# Exploring a minibinder interface on a thioesterase domain-containing protein

The target, a thioesterase domain-containing protein: MIKTALDNFPRPPCAELLGWRLLDARPGEGWIKLAFDGKPEFCNPAGFIQGGMLSAMLDDTMGPAVLVMSEGRLYTTTISMTVNFLAPAKPGPIIGEAKVTQLGKTIAFVEAKLMAEDGTVLATASASERLLEAARVVGK

The starting design, a 74-residue minibinder: SKSSYAFFKSEEEAKAFVDYVKNKHPDGKKFNVEIIDKSGPEPIVQLELKDGYEMSDKELRKLVRRIKKEFLSL

Predicted starting complex, target first:
């Protein structure tokens, strides 16, 4: 079981909905890997997970990468996110991976991808994140 | 160290897979294998490549998929 600064924060309701689970992290590199539950309830009529739900998984991968890199000091709110949808996503497990590409004083830049269990890349994203002190915005 | 992940329908299936990797599969000696999450609907098994063995990320995923496929065919 991998321990990170995330262990000191309450699990947000959106993470519960998405089935968010930590697989691995390298705080010094600003890198994180997660699993999500690609639920049938997320699907369009064709049986593929809607892009909006994949975008939420990407966002929930990129924010925690900054929190882990800052050792729990910084929380993020997304300024902008660009997503490319590369392959249809079937229900089932989805793996998210993110890396902080630049950690500035007030803004961080992060990149992420989602993969199927077999390694197929389903979507990619880049984002700019506004940095806030975690103690000011995340209550205990 | 390099790891790949496999997802199963139940904790019982995941435990059987861990046993299969440890005790029955010829490539099992290459891995530290462990159930790392039981909280979701699909338990997660991590296969961590042991020191002294080398392969690319793609080769690792392919090997793990083959091991899982063989297990499920039993």
């Amino acid at each position: 079981m991998i321990k990170t600064a995330l262990d000191n924060f309450p699990r947000p309701p959106c993470a519960e909905l998405l089935g968010w689970r930590l697989l691995d992290a390298r705080p010094g590199e600003g890198w994180i890997k997660l699993a999500f539950d690609g639920k049938p309830e997320f699907c369009n009529p064709a049986g593929f997970i809607q892009g909006g739900m994949l975008s939420a998984m990407l966002d929930d991968t990129m924010g925690p990468a900054v929190l882990v890199m800052s050792e729990g000091r910084l929380y993020t709110t997304t300024i902008s996110m660009t997503v490319n949808f590369l392959a249809p996503a079937k229900p089932g497990p989805i793996i998210g991976e993110a890396k902080v590409t630049q950690l500035g004083k007030t803004i961080a830049f992060v990149e992420a991808k989602l993969m199927a269990e077999d390694g197929t890349v389903l979507a990619t994203a880049s984002a700019s994140e506004r940095l806030l002190e975690a103690a000011r915005v995340v209550g205990k | 160290s390099k790891s790949s992940y496999a997802f199963f329908k139940s904790e019982e299936e995941a435990k059987a897979f861990v046993d299969y990797v440890k005790n029955k599969h010829p490539d099992g000696k290459k891995f530290n294998v462990e159930i790392i999450d039981k909280s979701g609907p699909e338990p997660i098994v991590q296969l961590e490549l042991k020191d002294g063995y080398e392969m690319s990320d793609k080769e690792l995923r392919k090997l793990v998929r083959r091991i899982k496929k063989e297990f499920l065919s039993l």

The site combines target strand residues, including R21, L23, A35, D37, P93 and I95, with a loop carrying E117, D118 and G119. All structures here are computed, and every verdict on binding is a prediction drawn from the modeled interface, not a measurement.

Each round mutates the working design, the best so far, and is judged against it. Mutations always refer to the binder.

## Round 1: F7M and S39Y

Binder F7, on strand 1, rests against target A35, P93, I95 and E117, and makes a backbone hydrogen bond to E117. Binder loop residue S39 grazes target R21. What happens with methionine and tyrosine in their places?

Prediction: A large loss. No reliable binding pose emerges. Methionine may be a poor substitute for a flat ring, but either mutation could be responsible.

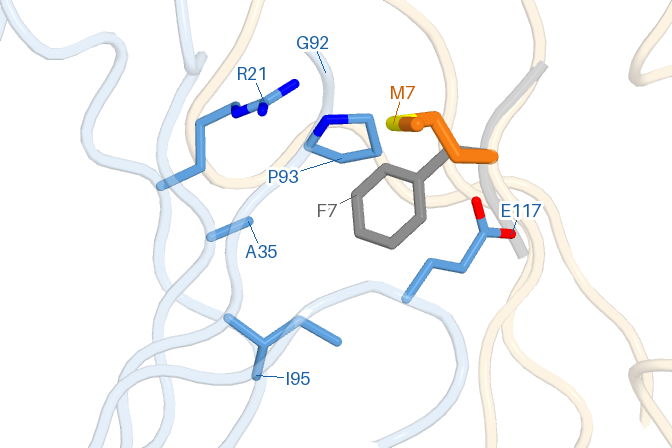
F7M overlaid on the earlier pose near target A35, P93, I95 and E117, with the old side chain gray, the new one orange and target residues blue. Here and below, any dashes link polar atoms that lie close in one sampled model; the description keeps to bonds found in a majority of the models.

## Round 2: F7L and R65A

Binder F7 lies on the largely nonpolar patch around target P93, while R65, on helix 2, leans on target D118. How do leucine and alanine fare?

Prediction: The pair is expected to hurt badly. The model cannot place the binder with confidence, and both mutations remove contact surface.

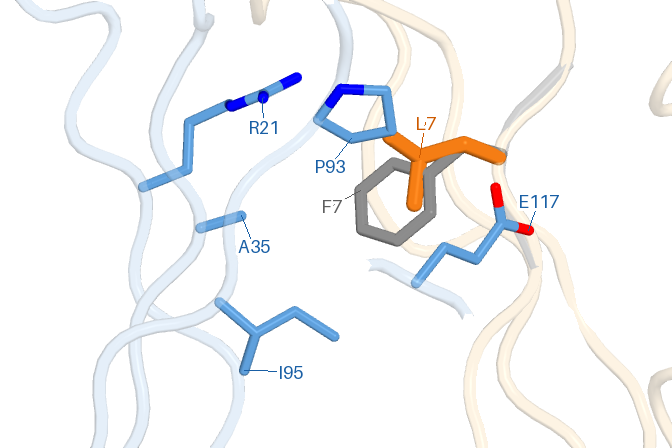
F7L overlaid on the earlier pose near target A35, P93 and I95.

## Round 3: I36Y

Binder I36, on strand 2, only brushes target L23. What does a larger, aromatic side chain do here?

Prediction: Binding is predicted to weaken. With no dependable pose, contacts cannot tell us why.

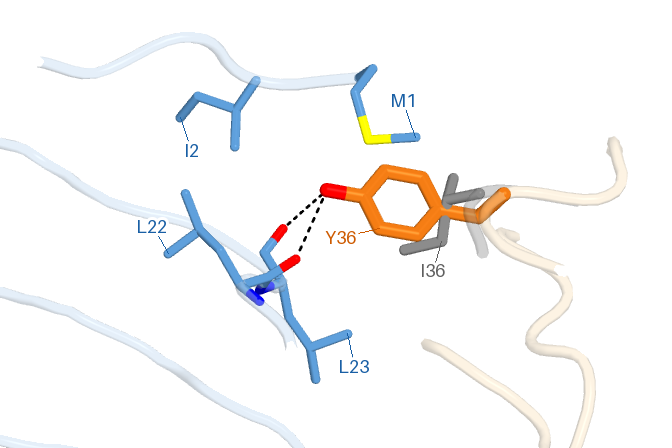
I36Y beside target L22 and L23.

## Round 4: I44Y and K68H

Binder I44, on strand 3, sits against target R21 and L23, and K68, on helix 2, forms a salt bridge with target E117. What follows from tyrosine and histidine?

Prediction: This variant is predicted to bind far more weakly, and its placement is uncertain. Tyrosine may crowd the interface, while histidine, shorter and mostly uncharged, is unlikely to preserve the bridge.

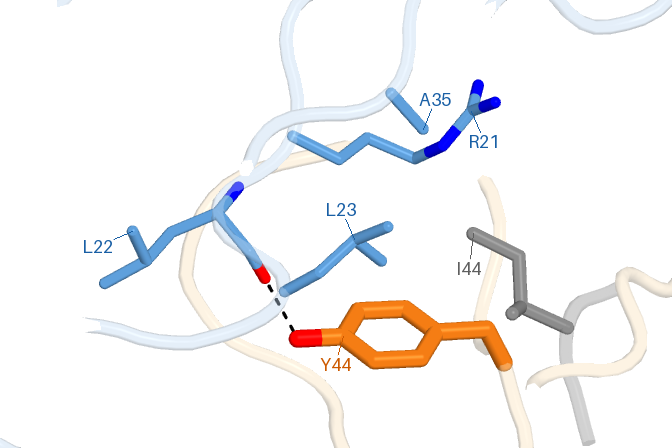
I44Y near target R21, L23 and A35.

## Round 5: Y5K and R61Q

Binder Y5, on strand 1, covers target L23, and R61, on helix 2, touches target G119. How do lysine and glutamine compare?

Prediction: A large loss, without a trustworthy pose. A charged lysine may suit leucine less well than a ring does, though the mutations cannot be separated.

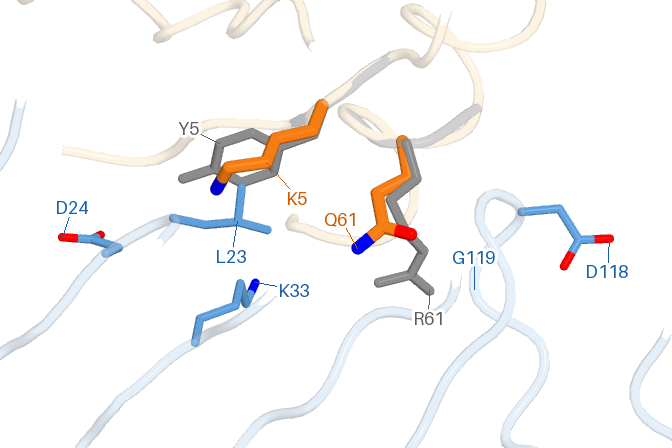
Y5K and R61Q overlaid on the earlier pose near target L23, D118 and G119.

## Round 6: F7R and K68I

Binder F7 and K68 both reach target E117, through packing and a backbone bond in one case and a salt bridge in the other. What if position 7 carries the positive charge instead?

Prediction: The exchange is predicted to be strongly deleterious. No convincing pose is found; plausibly, arginine suits the nonpolar patch poorly and isoleucine forfeits the bridge.

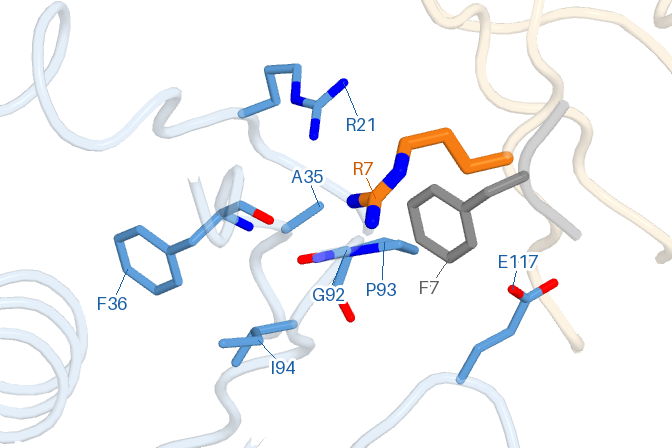
F7R overlaid on the earlier pose near target A35, P93 and E117.

## Round 7: I44A

Binder I44 contacts target R21 and L23. What does trimming it to alanine do?

Prediction: The mutation is predicted to be neutral. A44 merely skims target L23, suggesting that isoleucine's packing contributes little. The starting sequence remains the working design.

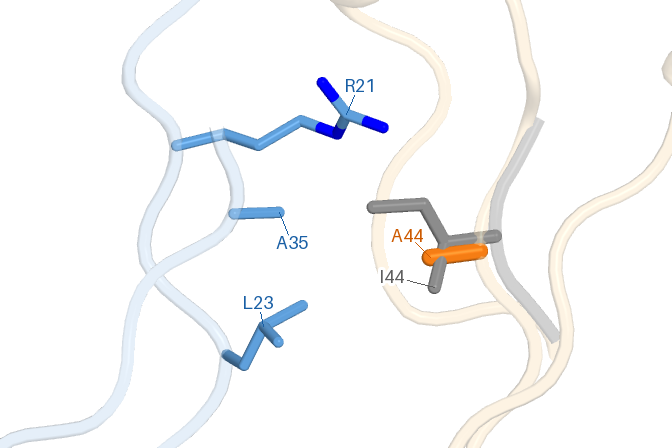
I44A near target R21 and L23.

## Round 8: R65Q

Binder R65 lies against target D118. How does neutral glutamine compare beside this acidic loop?

Prediction: A large gain. Q65 packs against target E117 and hydrogen-bonds to it, while binder R61 now contacts target D118 and bonds to its backbone. The shorter side chain may let the helix settle against the loop. R65Q joins the working design.

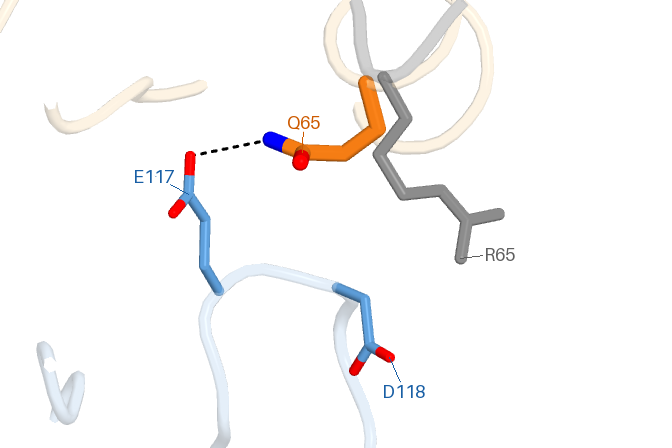
R65Q beside target E117 and D118.

## Round 9: I44F

Back to binder I44, against target R21 and L23: what about phenylalanine?

Prediction: It is predicted to weaken binding greatly. F44 touches the same residues, but the salt bridge from binder D37 to target R21 disappears. Binder E42 also leaves target P93, and binder R61 stops packing against target D118. The ring probably displaces its neighbors, consistent with round 4 and the tolerance for alanine.

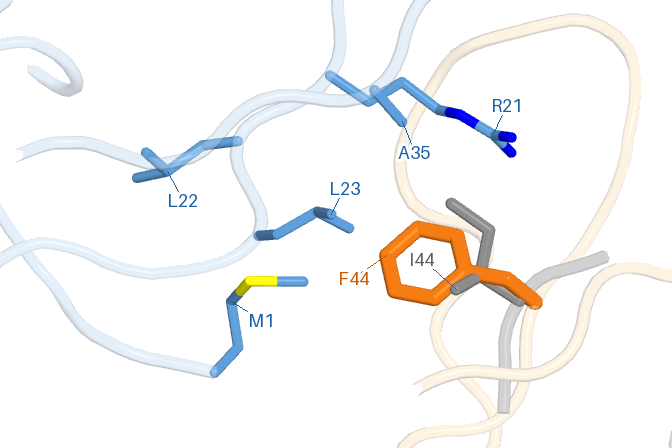
I44F near target R21, L23 and A35.

## Round 10: Y5H

In the working design, binder Y5 covers target L23 and hydrogen-bonds to its backbone. What does a smaller ring change?

Prediction: Little change is expected. H5 keeps the packing without the hydrogen bond. Binder E42 loses its backbone bond to target R21, and binder R61 its packing against target D118. Ring contact may be enough here, but Y5 stays.

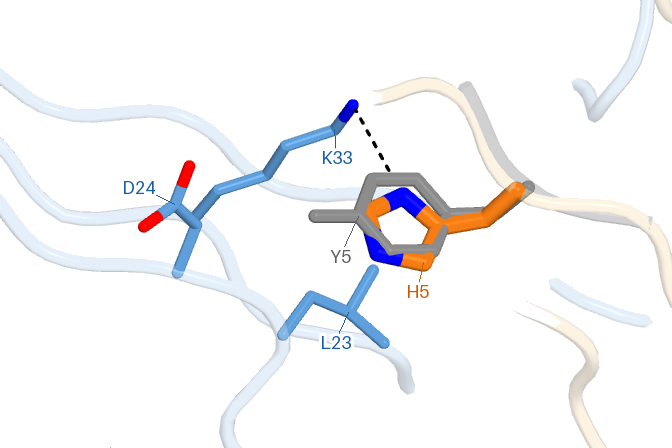
Y5H near target L23 and D24.

## Round 11: E42K and R61K

Binder loop residue E42 touches target P93, makes a backbone bond to target R21 and sits near the like charge of target D37. Binder R61 contacts target D118 and G119, bonding to the D118 backbone. What do lysines do?

Prediction: Together they are expected to hurt. K42 keeps the backbone bond and forms a salt bridge with target D37, but leaves P93. K61 scarcely reaches the target. Binder Y5 and Q65 lose their hydrogen bonds, though Q65 picks up target D118. These losses apparently outweigh the new bridge.

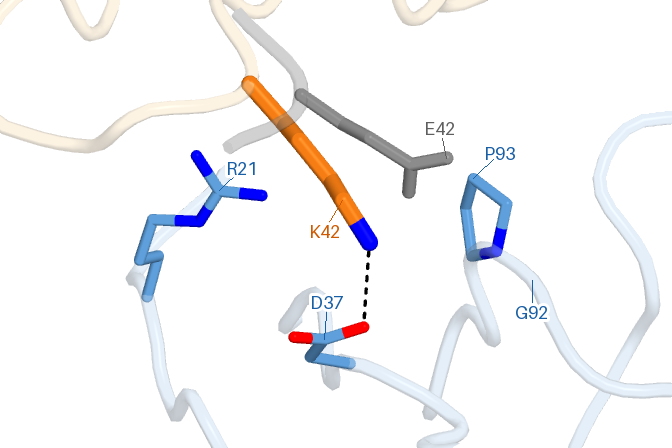
E42K near target R21, D37 and P93.

## Round 12: F7H

Binder F7 spans target A35, P93, I95 and E117. How does histidine fare at this position?

Prediction: A large loss, with no credible pose. This lone mutation suggests that a smaller, polar ring cannot cover the patch adequately.

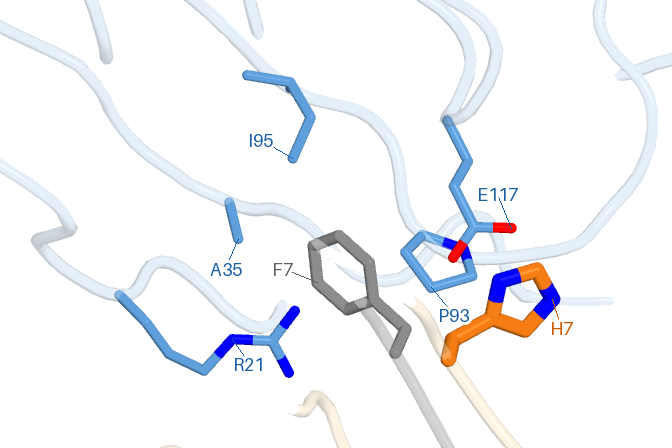
F7H near target A35, P93 and I95.

## Round 13: P43K and R61L

Binder P43, on strand 3, has no consistent target contact. Binder R61 rests on target D118 and G119, with a hydrogen bond to the D118 backbone. What do lysine and leucine bring?

Prediction: The pair is predicted to strengthen binding. K43 makes no lasting contact either, and L61 retains the packing without the hydrogen bond. Binder E42 and I44 lose their links to target R21, and binder Q65 its bond to target E117. The contacts do not explain the gain, and neither mutation can claim it alone. Both enter the working design.

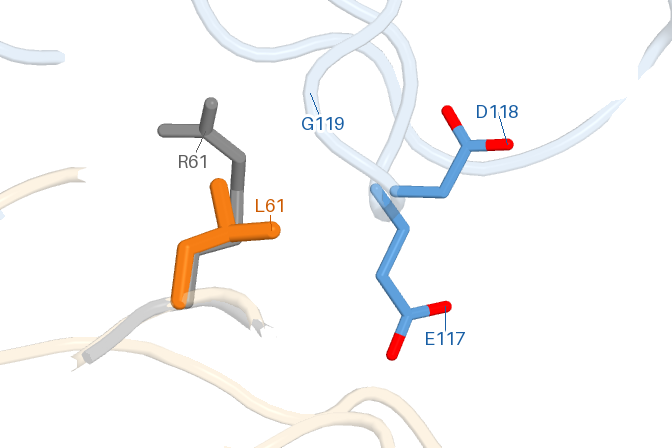
R61L beside target D118 and G119.

## Round 14: D37Q and P41H

Binder D37, on strand 2, packs and forms a salt bridge with target R21. Binder loop residue P41 touches the target's own D37. What happens with glutamine and histidine?

Prediction: This design is predicted to bind more weakly. Q37 loses steady contact, while H41 still touches target D37. Although binder E42 and I44 regain target R21, the missing bridge is a plausible cause.

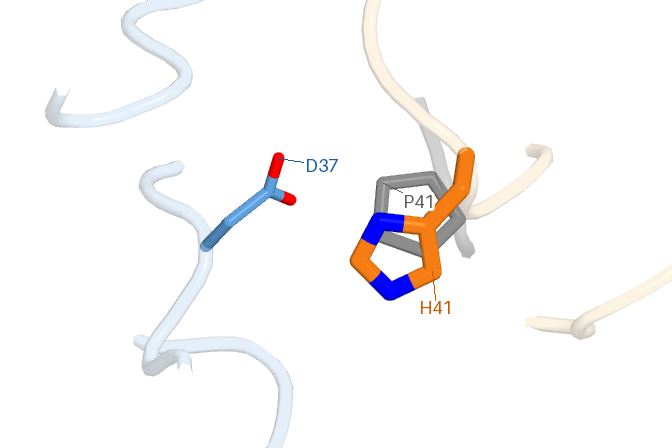
P41H beside target D37.

## Round 15: P41L

Binder P41 meets target D37, but proline has no backbone NH to donate. What does leucine change?

Prediction: Binding is expected to stay about the same. L41 makes a backbone hydrogen bond to target D37 and packs against it and target K39. Binder E42 and I44 reconnect with target R21, and binder K68 packs against target E117. The added contacts bring no evident benefit, and the mutation is not retained.

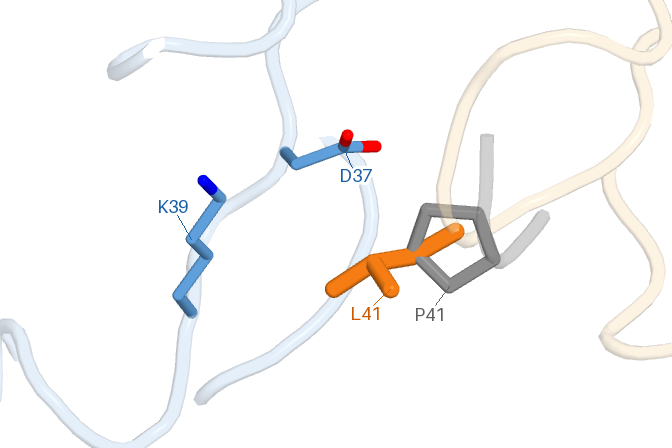
P41L near target D37 and K39.

## Round 16: F7M and Q46L

Binder F7 occupies the patch around target P93, and Q46, on strand 3, lightly touches target L23. How does methionine fare with leucine as its partner?

Prediction: A large loss, with the pose unresolved. F7M is shared with round 1, which casts suspicion on it without isolating it.

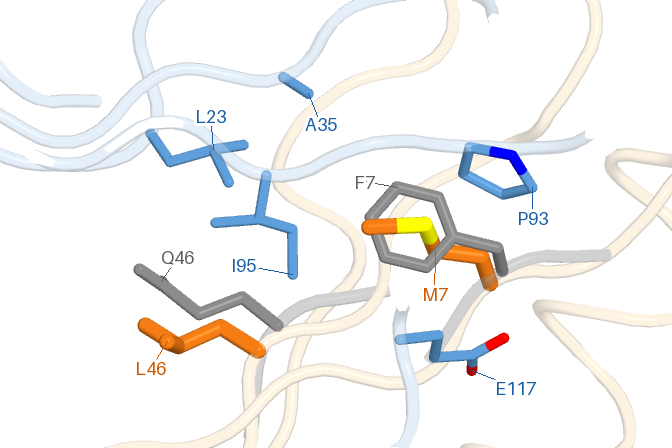
F7M and Q46L near target L23, A35, P93 and I95.

## Round 17: F7I and E42K

Binder F7 and E42 both touch target P93, with F7 also reaching A35, I95 and E117. What do isoleucine and lysine do?

Prediction: They are expected to hurt severely. I7 keeps the backbone bond to target E117 but packs only against P93, and K42 has no stable contact. Binder P41 leaves target D37, while binder I44 regains target R21. Reduced coverage of the nonpolar patch probably contributes.

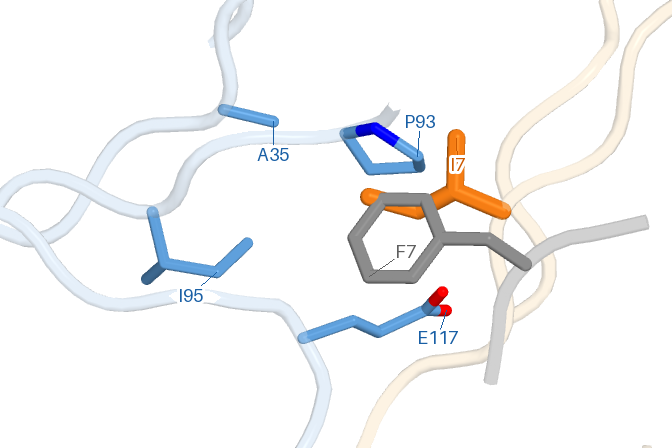
F7I near target A35, P93, I95 and E117.

## Round 18: F7L

Binder F7 still covers target A35, P93, I95 and E117. What does leucine do without a second mutation?

Prediction: It is predicted to be strongly deleterious, leaving no reliable pose. Being hydrophobic seems insufficient; the patch apparently needs phenylalanine's broad, flat shape.

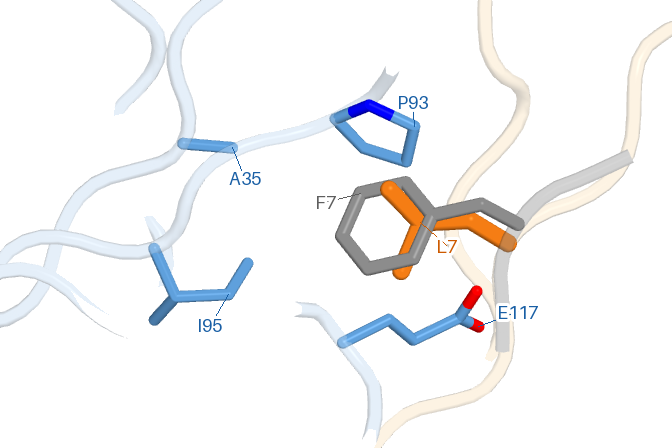
F7L near target A35, P93 and I95.

## Round 19: P41L and E42F

Binder P41 touches target D37, and binder E42 touches target P93. What happens when both become leucine and phenylalanine, respectively?

Prediction: The combination is predicted to be beneficial. L41 packs against target D37 and makes a backbone bond to it. F42 lies against target D37, G92 and P93, with backbone bonds to R21 and D37. Binder I44 regains target R21, and binder K68 packs against target E117.

Since P41L alone is predicted to be neutral, E42F likely drives the gain, perhaps with help from L41. The ring adds packing and removes a negative charge near target D37. Both mutations are kept.

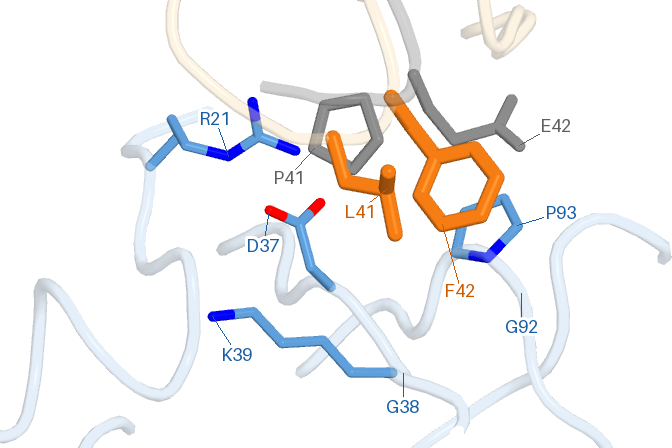
E42F and P41L near target R21, D37, G92 and P93.

## What this target wants from a binder

The best design carries P41L, E42F, P43K, R61L and R65Q. It has a confidently modeled interface and is predicted to bind far more tightly than the start.

Its sequence: SKSSYAFFKSEEEAKAFVDYVKNKHPDGKKFNVEIIDKSGLFKIVQLELKDGYEMSDKELLKLVQRIKKEFLSL

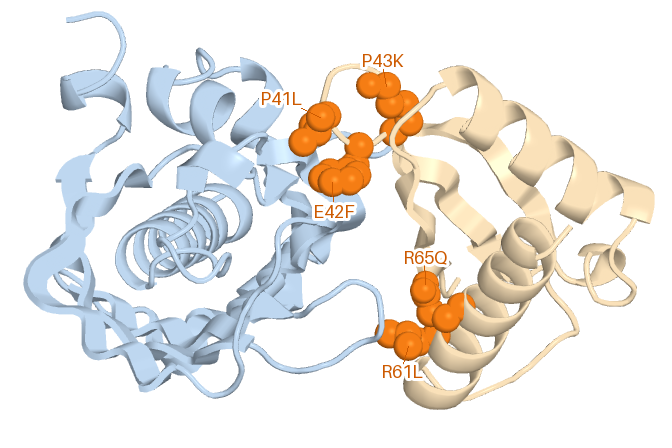
The final complex, with the target pale blue, the binder pale orange and side chains that differ from the start as orange spheres.

The predictions favor phenylalanine at binder position 7, covering target A35, P93 and I95, with a backbone bond to E117. They also favor phenylalanine at 42, alongside leucine at 41, against target D37, G92 and P93. Binder position 5 accepts tyrosine or histidine over target L23.

Along the target's acidic loop, the predictions favor glutamine over arginine at binder position 65, and leucine at 61, though that is tested only with K43. Binder D37 and K68 keep salt bridges to target R21 and E117, but neither is mutated alone.

The predictions argue against replacing binder F7, placing aromatic rings at 44, where isoleucine or alanine fits, or putting tyrosine at 36. Variants with lysine at 42 also fare poorly, though always with a second mutation. On this surface, close fit appears to matter more than adding opposite charges.